# Fitting a nanobody to a bacterial oxidoreductase

The target, a putative bacterial oxidoreductase: MFDINVFGVIRVTNAVLPVMRAQQSGRIVNLSSIVGLMPQPYMAIYSSTKFAIEGYSESLDHELREYGVRVLLVEPAWTSTAFEANALPVDRPIPAYEARRAGFAQYMAGAVSEGDAPAAVARQVVAAATDRRPRLRYPVGRTAGVAVMRRLAPAGVFDRQLRRANNLPA

The starting nanobody: QVQLVETGGGLVQPGGSLRLSCTASGFDISRGIWTWYRQAPGKQRELVAVIIASVDAPNYTDSVRGRFTISRDNTKNMVYLQMNSLKPEDTAVYYCNVILHRSWGQGTQVTVSS

Here is the predicted structure of the unmutated complex.
């Protein structure tokens, strides 16, 4: 997962940066996720890859701005395609986690059914690519509210809301 | 089971006001993080306002700051969106939700037209 989702992005970025620096212009639009702003229980590796893309992109955006180059983020919420493509099979079931995995599966089924359409994601990609004064982050749908929560909510409030949403014990 | 019901929408002229209401059965509005989103025709749902109940701290998108006010009434278990100085671009279906809750209510239609 990290090789494709993180190092793949880094390799492609490294390939194009010399050209963009030389031309003093360019935009790299990286796909992150709502789980790059809040970790999702039972998706620790996937969440970690999206946190890595968030940190990588923001760091690089600061470094490249003097060259007229931007590294921007599109942050979709839940999509059926992204969930199916990034769902990890259970390699070694842990019996103590079985009830919690059932609760997670139920949460994810609902989140996927109410997820963002691909067209919504595409609109934010176009906005990132074409805005005259681009923002670093382009949240899609409900991710905008999660971004506010992550930034402003006290840690205890954030913890409780995340646990409630995933049917975890208080 | 959580059930979200939005009311208070309607047809209004530019410059007018509306107050939207949200009831949430199965949740205690005094706790949690409450949001309003809106969806205009042909567009995707966008954030309008957030209130973090524990610190009574509202936050707004730039397009509505100074015109809209999110608030709550814990005795009635209700969340509100007071919308003043309405503009045609505010035309949308408005939805309330608690943060991270995956389902949406029916929403309430707001139409601003001259």
């Amino acid at each position: 997962m990290f090789d494709i989702n993180v190092f793949g992005v880094i390799r492609v970025t490294n390939a194009v940066l010399p050209v963009m620096r030389a031309q003093q212009s360019g935009r790299i639009v990286n796909l992150s996720s709502i789980v790059g702003l809040m970790p999702q229980p039972y998706m620790a590796i996937y969440s970690s890859t999206k946190f890595a893309i968030e940190g990588y992109s923001e760091s690089l955006d600061h470094e490249l701005r003097e060259y007229g180059v931007r590294v921007l983020l599109v942050e979709p919420a839940w999509t059926s395609t992204a969930f199916e493509a990034n769902a990890l099979p259970v390699d070694r079931p842990i019996p103590a986690y079985e009830a919690r995995r059932a609760g997670f599966a139920q949460y994810m089924a609902g989140a996927v059914s109410e997820g963002d359409a691909p067209a919504a994601v595409a609109r934010q990609v176009v906005a990132a690519a074409t805005d005259r004064r681009p923002r670093l982050r382009y949240p899609v749908g409900r991710t905008a509210g999660v971004a506010v929560m992550r930034r402003l909510a006290p840690a205890g409030v954030f913890d409780r809301q995340l646990r409630r949403a995933n049917n975890l014990p208080a | 089971q959580v059930q979200l019901v939005e009311t208070g929408g309607g047809l209004v002229q530019p410059g007018g006001s509306l107050r939207l209401s949200c009831t949430a059965s199965g949740f205690d509005i005094s706790r949690g993080i409450w949001t309003w989103y809106r969806q205009a025709p042909g567009k995707q749902r966008e954030l309008v306002a957030v209130i973090i109940a524990s610190v009574d701290a509202p936050n707004y998108t730039d397009s509505v700051r100074g015109r809209f006010t999110i608030s709550r009434d814990n005795t009635k278990n209700m969340v509100y969106l007071q919308m003043n100085s309405l503009k045609p671009e505010d035309t949308a279906v408005y939805y309330c939700n608690v943060i991270l809750h995956r389902s949406w209510g029916q929403g309430t239609q707001v139409t601003v037209s001259s």

The site was mostly helical. With each chain numbered sequentially, the nanobody's CDR3 loop set Ile99 and Leu100 into a largely nonpolar patch around target Met149, while CDR2 covered target Val148 and Leu152. CDR1 faced the target's polar Arg160, Gln161 and Arg164, and framework Tyr37 hydrogen-bonded to the target backbone.

All structures and outcomes here were computed, not measured. Each round changed the best design so far, the incumbent.

## CDR3 and the neighboring loops

Round 1, Arg102→His/Ser103→Asp, left predicted stability about the same, so the incumbent stayed. In CDR3, His102 lay against target Tyr107, Gly110 and Ala111 as arginine had, and kept the backbone hydrogen bond to target Arg142. Asp103 found no lasting partner, and framework Trp104 lost touch with that arginine.

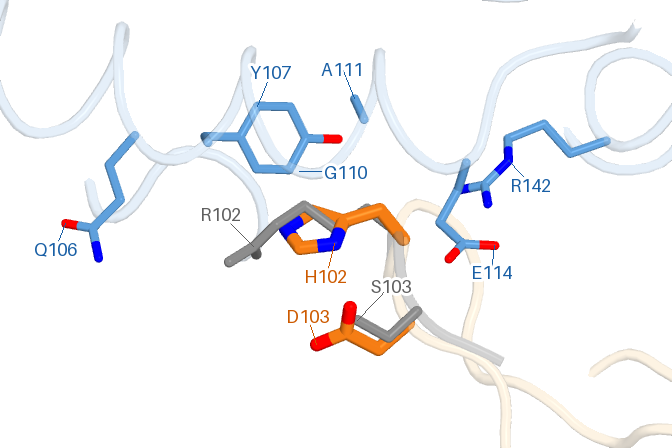
Arg102→His/Ser103→Asp, with old side chains in gray, new ones in orange, and target residues including Tyr107, Glu114 and Arg142 in blue. Throughout, dashed lines are the polar contacts of just the one model drawn; the description keeps to bonds found in a majority of the models.

Phe27→Leu/Leu100→Ser brought a large predicted loss in round 2. Phe27 in CDR1 had leaned on target Arg164, and Leu100 had nestled among target Met38, Met149, Leu162 and Ala165. The variant could not be placed reliably. A small, polar serine would probably leave that greasy patch unfilled, though losing the aromatic ring may also have mattered.

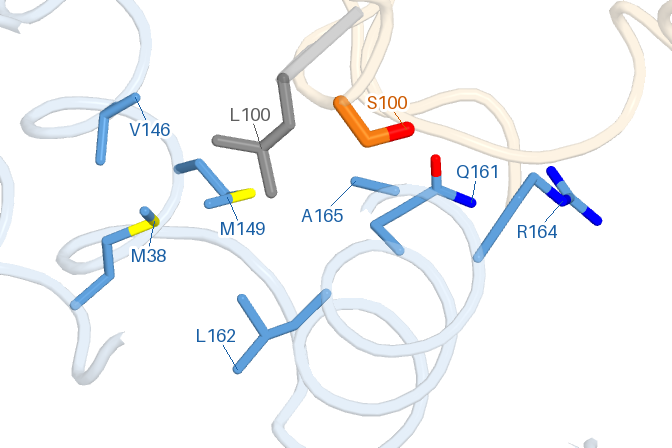
Leu100→Ser, overlaid on the earlier design's pose, near target Met38, Met149 and Leu162.

In round 3, Leu100→Val/Arg102→Phe was predicted to destabilize the complex severely. No dependable binding mode emerged. Valine is nonpolar but shorter than leucine and may have fallen short of target Met38, or the rigid phenylalanine may have fitted poorly against target Gly110 and Ala111.

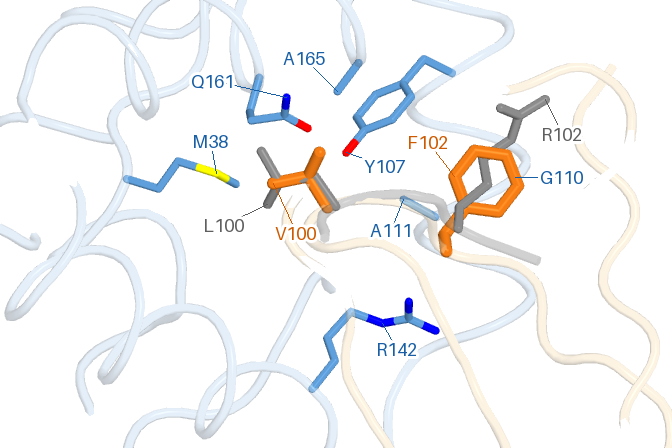
Leu100→Val/Arg102→Phe with target Met38, Tyr107, Ala111 and Ala165.

Round 4, Arg31→Lys/Arg102→Lys, made no appreciable predicted difference and was not kept. Arg31 in CDR1 had sat near the like charge of target Arg160, whereas Lys31 made no persistent contact. Lys102 retained only the packing on target Gly110. Either neither change mattered much, or relief at one position offset a cost at the other.

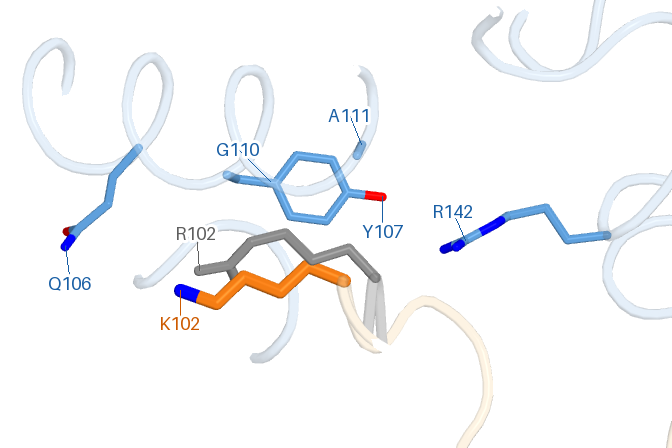
Arg102→Lys beside target Tyr107, Gly110 and Arg142.

A large predicted loss followed Ile52→Thr/Leu100→Phe in round 5. Ile52 in CDR2 had rested on target Leu152 and Ala153, and threonine would offer them less nonpolar surface. Phenylalanine, meanwhile, may have been too bulky for leucine's niche. With the variant's placement uncertain, both explanations remained guesses.

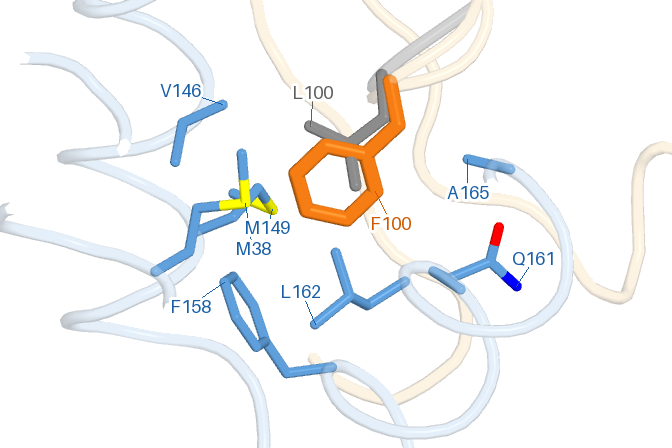
Leu100→Phe among target Met38, Met149, Phe158 and Leu162.

## CDR1, CDR2 and position 102

Round 6, Arg31→Thr/Arg102→Met, produced a predicted gain and became the incumbent. Thr31 removed the positive charge near target Arg160, made a backbone hydrogen bond with target Gln161 and also hydrogen-bonded to target Arg164. Met102 simply preserved arginine's contacts. That pattern suggested a benefit from a neutral, polar residue facing the target's arginines, although the two changes were not separated.

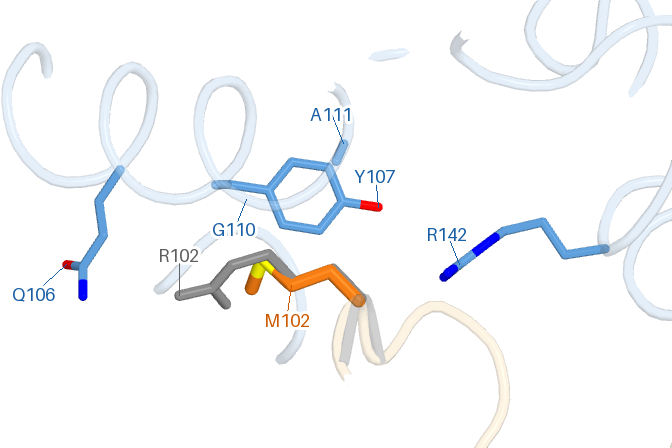
Arg102→Met against target Tyr107, Gly110 and Ala111.

Gly32→Ser/Ile33→Val, in round 7, was predicted to stabilize the complex and was carried forward. Glycine had only grazed target Gln161, while Ser32 hydrogen-bonded to target Arg164. The smaller Val33 still met target Met149 and Gln161 but no longer reached Val157, and framework Gln44 let go of target Gln124. The new CDR1 bond may have outweighed those losses.

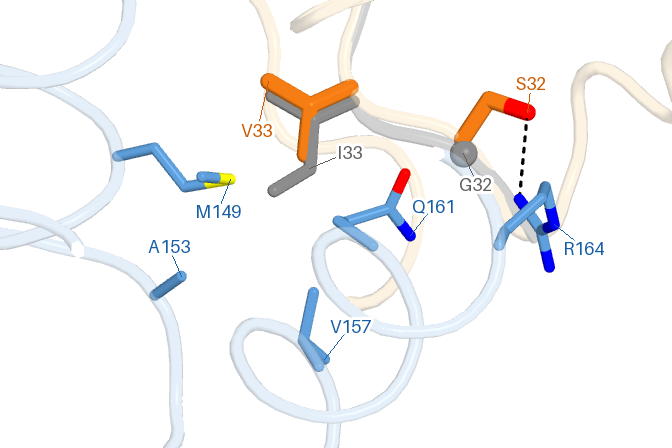
Gly32→Ser/Ile33→Val near target Met149, Val157, Gln161 and Arg164.

Round 8 paired Ile52→Arg/Asn59→Gly, for a steep predicted loss. Between them, the original CDR2 residues had covered target Val148, Leu152 and Ala153. No trustworthy arrangement was found, but arginine would bring charge to this nonpolar surface, close to target Arg151, and glycine would remove a packing side chain altogether.

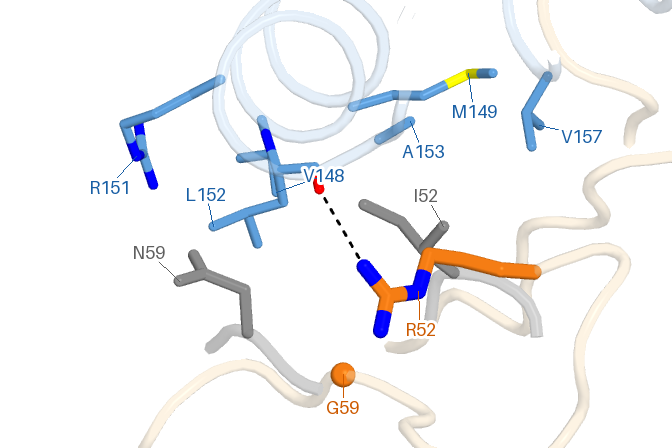
Ile52→Arg/Asn59→Gly with target Val148, Arg151 and Leu152.

With Thr31→Trp/Ser32→Tyr, round 9 came out about level in the prediction, and the incumbent held. The hydrogen bonds to target Gln161 and Arg164 disappeared. Instead Tyr32 lay against that glutamine, which Trp31 merely brushed. This edge apparently had room for large rings, with packing perhaps compensating for the polar bonds.

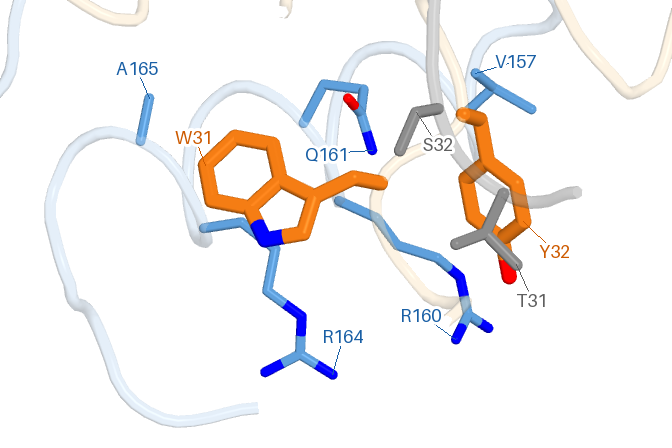
Thr31→Trp/Ser32→Tyr facing target Arg160, Gln161 and Arg164.

Ser54→Glu/Met102→Pro gave a predicted gain in round 10 and took over as incumbent. Ser54 in CDR2 had scarcely reached target Val157. Glu54 packed against it and formed a salt bridge with target Arg160. Pro102 sat on target Tyr107, Gly110 and Ala111 and made the backbone hydrogen bond to target Arg142, which Met102 had lacked in the outgoing incumbent. Charge pairing and a stiffer CDR3 could both have contributed.

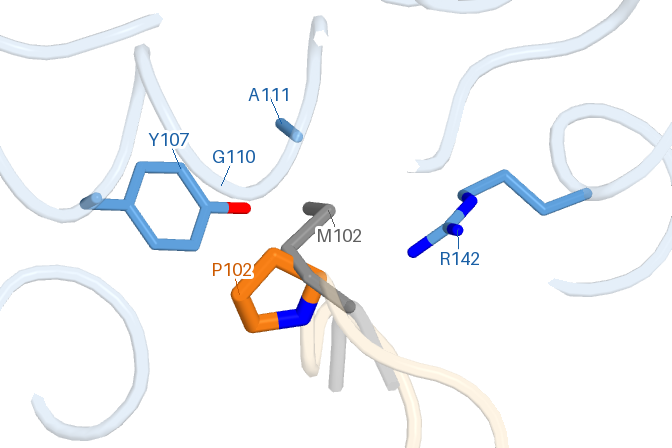
Met102→Pro beside target Tyr107, Gly110, Ala111 and Arg142.

## The helix around target Met149

In round 11, Thr31→Ser/Ile99→Lys was predicted to destabilize the complex greatly. Ile99 had pressed against target Gly145, Val146, Met149 and Gln161, and the variant had no convincing placement. Serine retained a hydroxyl like the threonine that had bonded to target Arg164, so burying lysine's charge seemed the likelier cause.

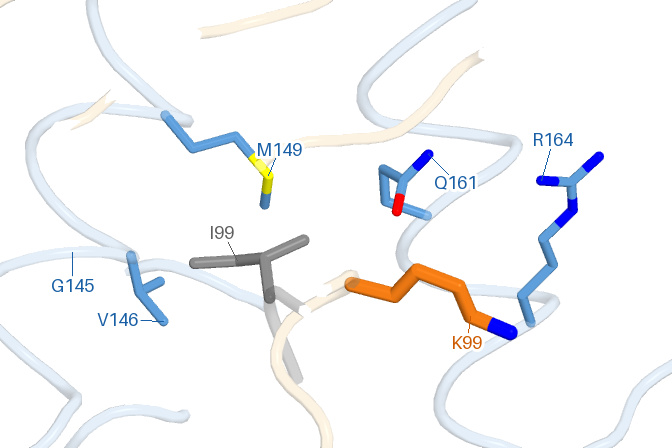
Ile99→Lys near target Gly145, Val146, Met149 and Gln161.

Round 12, Phe27→Tyr/Asn59→Arg, yielded neither a predicted gain nor a loss and was set aside. Tyr27 still leaned on target Arg164, and Arg59 still covered target Val148 and Leu152, though near the like charge of Arg151. Elsewhere, binder Leu100 picked up target Met149 while binder Thr31 lost its bonds to target Arg164, shifts that may have roughly cancelled.

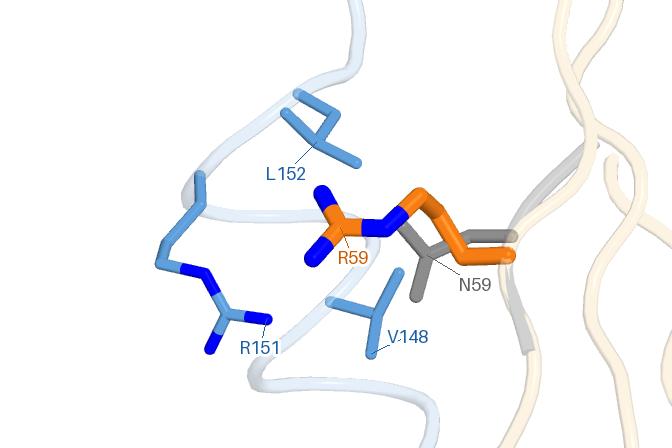
Asn59→Arg alongside target Val148, Arg151 and Leu152.

## Along CDR3 and position 33

Predicted stability hardly moved with Pro102→Ile/Ser103→Asn in round 13, leaving the incumbent in place. Ile102 kept proline's contacts and added target Glu114, which Asn103 only skimmed, as serine had. Proline's ring therefore seemed dispensable.

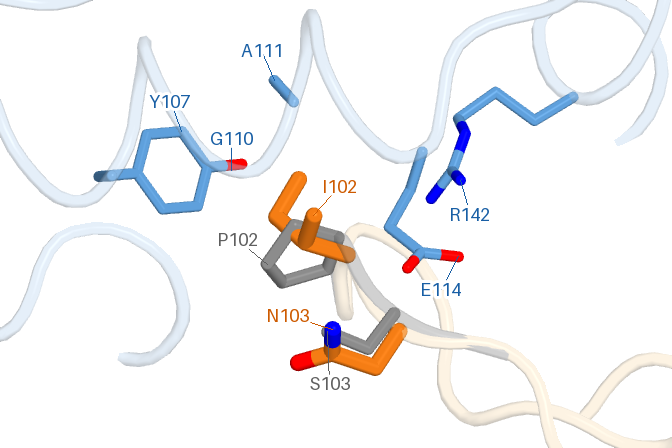
Pro102→Ile/Ser103→Asn with target Tyr107, Glu114 and Arg142.

Round 14, Val33→Glu/Pro102→Arg, ended in a large predicted loss. Glu33 kept valine's contacts, reached target Val157 and hydrogen-bonded to target Gln161, while Arg102 lost target Gly110. The binder's Glu54 salt bridge vanished, as did the packing of Ile52 on target Leu152 and of Gln44 on target Ala120. Since earlier incumbents had accommodated Arg102, suspicion fell on the carboxylate beside target Met149: a hydrogen bond may not repay the cost of stripping water from a charge.

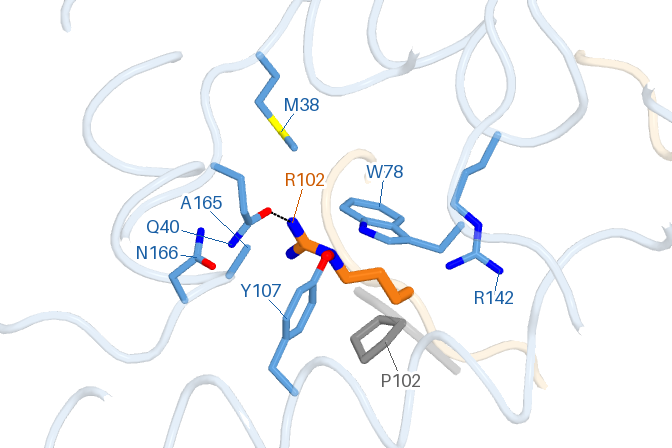
Pro102→Arg with target residues including Met38, Tyr107 and Arg142.

Leu100→Arg/Ser103→Asp was predicted to destabilize the complex sharply in round 15. Arg100 lay against target Arg164, giving up leucine's packing on target Met38, Leu162 and Ala165 and its backbone bond to target Tyr107. Asp103 sat near the like charge of target Glu114, and binder Ser32 and Trp104 each lost a contact. Aspartate had been tolerated in round 1, so the vacated nonpolar patch probably mattered more.

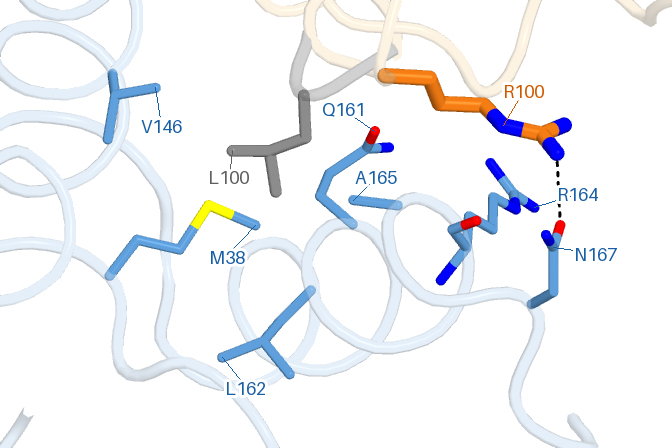
Leu100→Arg among target Met38, Leu162, Arg164 and Ala165.

For Ile99→Met/Leu100→Asn, round 16 returned a heavy predicted loss. Met99 held isoleucine's contacts except target Gln161. Asn100 added a hydrogen bond to target Tyr107 but lost target Leu162. An amide was plausibly a poor substitute for leucine's hydrocarbon despite their similar size, though the more flexible methionine may have shared the cost.

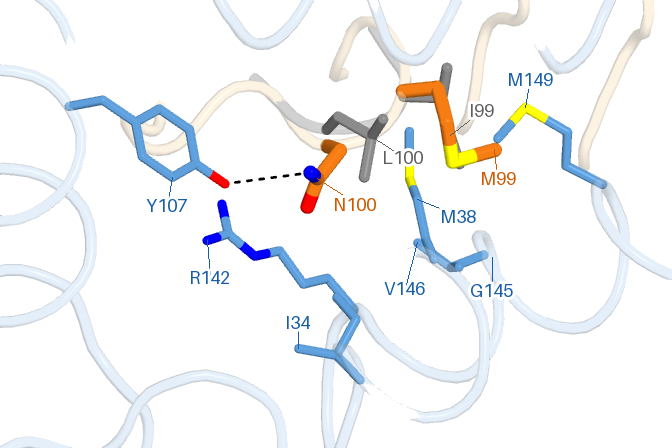
Ile99→Met/Leu100→Asn near target Met38, Tyr107, Val146 and Met149.

## The whole interface

The best design was the incumbent from round 10. It carried Arg31→Thr/Gly32→Ser/Ile33→Val/Ser54→Glu/Arg102→Pro, with a confidently modelled interface and a large predicted gain over the start.

Its sequence: QVQLVETGGGLVQPGGSLRLSCTASGFDISTSVWTWYRQAPGKQRELVAVIIAEVDAPNYTDSVRGRFTISRDNTKNMVYLQMNSLKPEDTAVYYCNVILHPSWGQGTQVTVSS

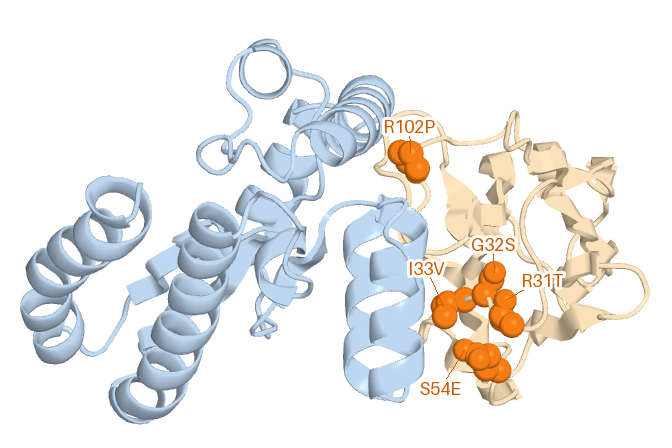
The final complex, with the target in pale blue, the nanobody in pale orange and side chains differing from the start as orange spheres.

Changes always came in pairs, so preferences at single positions remained inferences. The predictions favored an aliphatic core on the binder: Leu100 against target Met38 and Leu162, Ile99 and Val33 against target Met149, and Ile52 against target Leu152. Framework Tyr37 and Leu47 also lined the interface but were never varied.

Around that core, they favored neutral hydrogen-bonding residues at binder positions 31 and 32, where aromatics were also tolerated, and an acid at 54 opposite target Arg160. Binder position 102 accepted varied side chains, usually keeping its backbone bond to target Arg142, while 103 contributed little contact.

The changes to avoid, by these predictions, were charge at binder positions 33, 52 or 99, a smaller polar residue at 52, and replacing Leu100, where every pair tried brought a large predicted loss, whether the substitute was smaller, bulkier, polar or charged.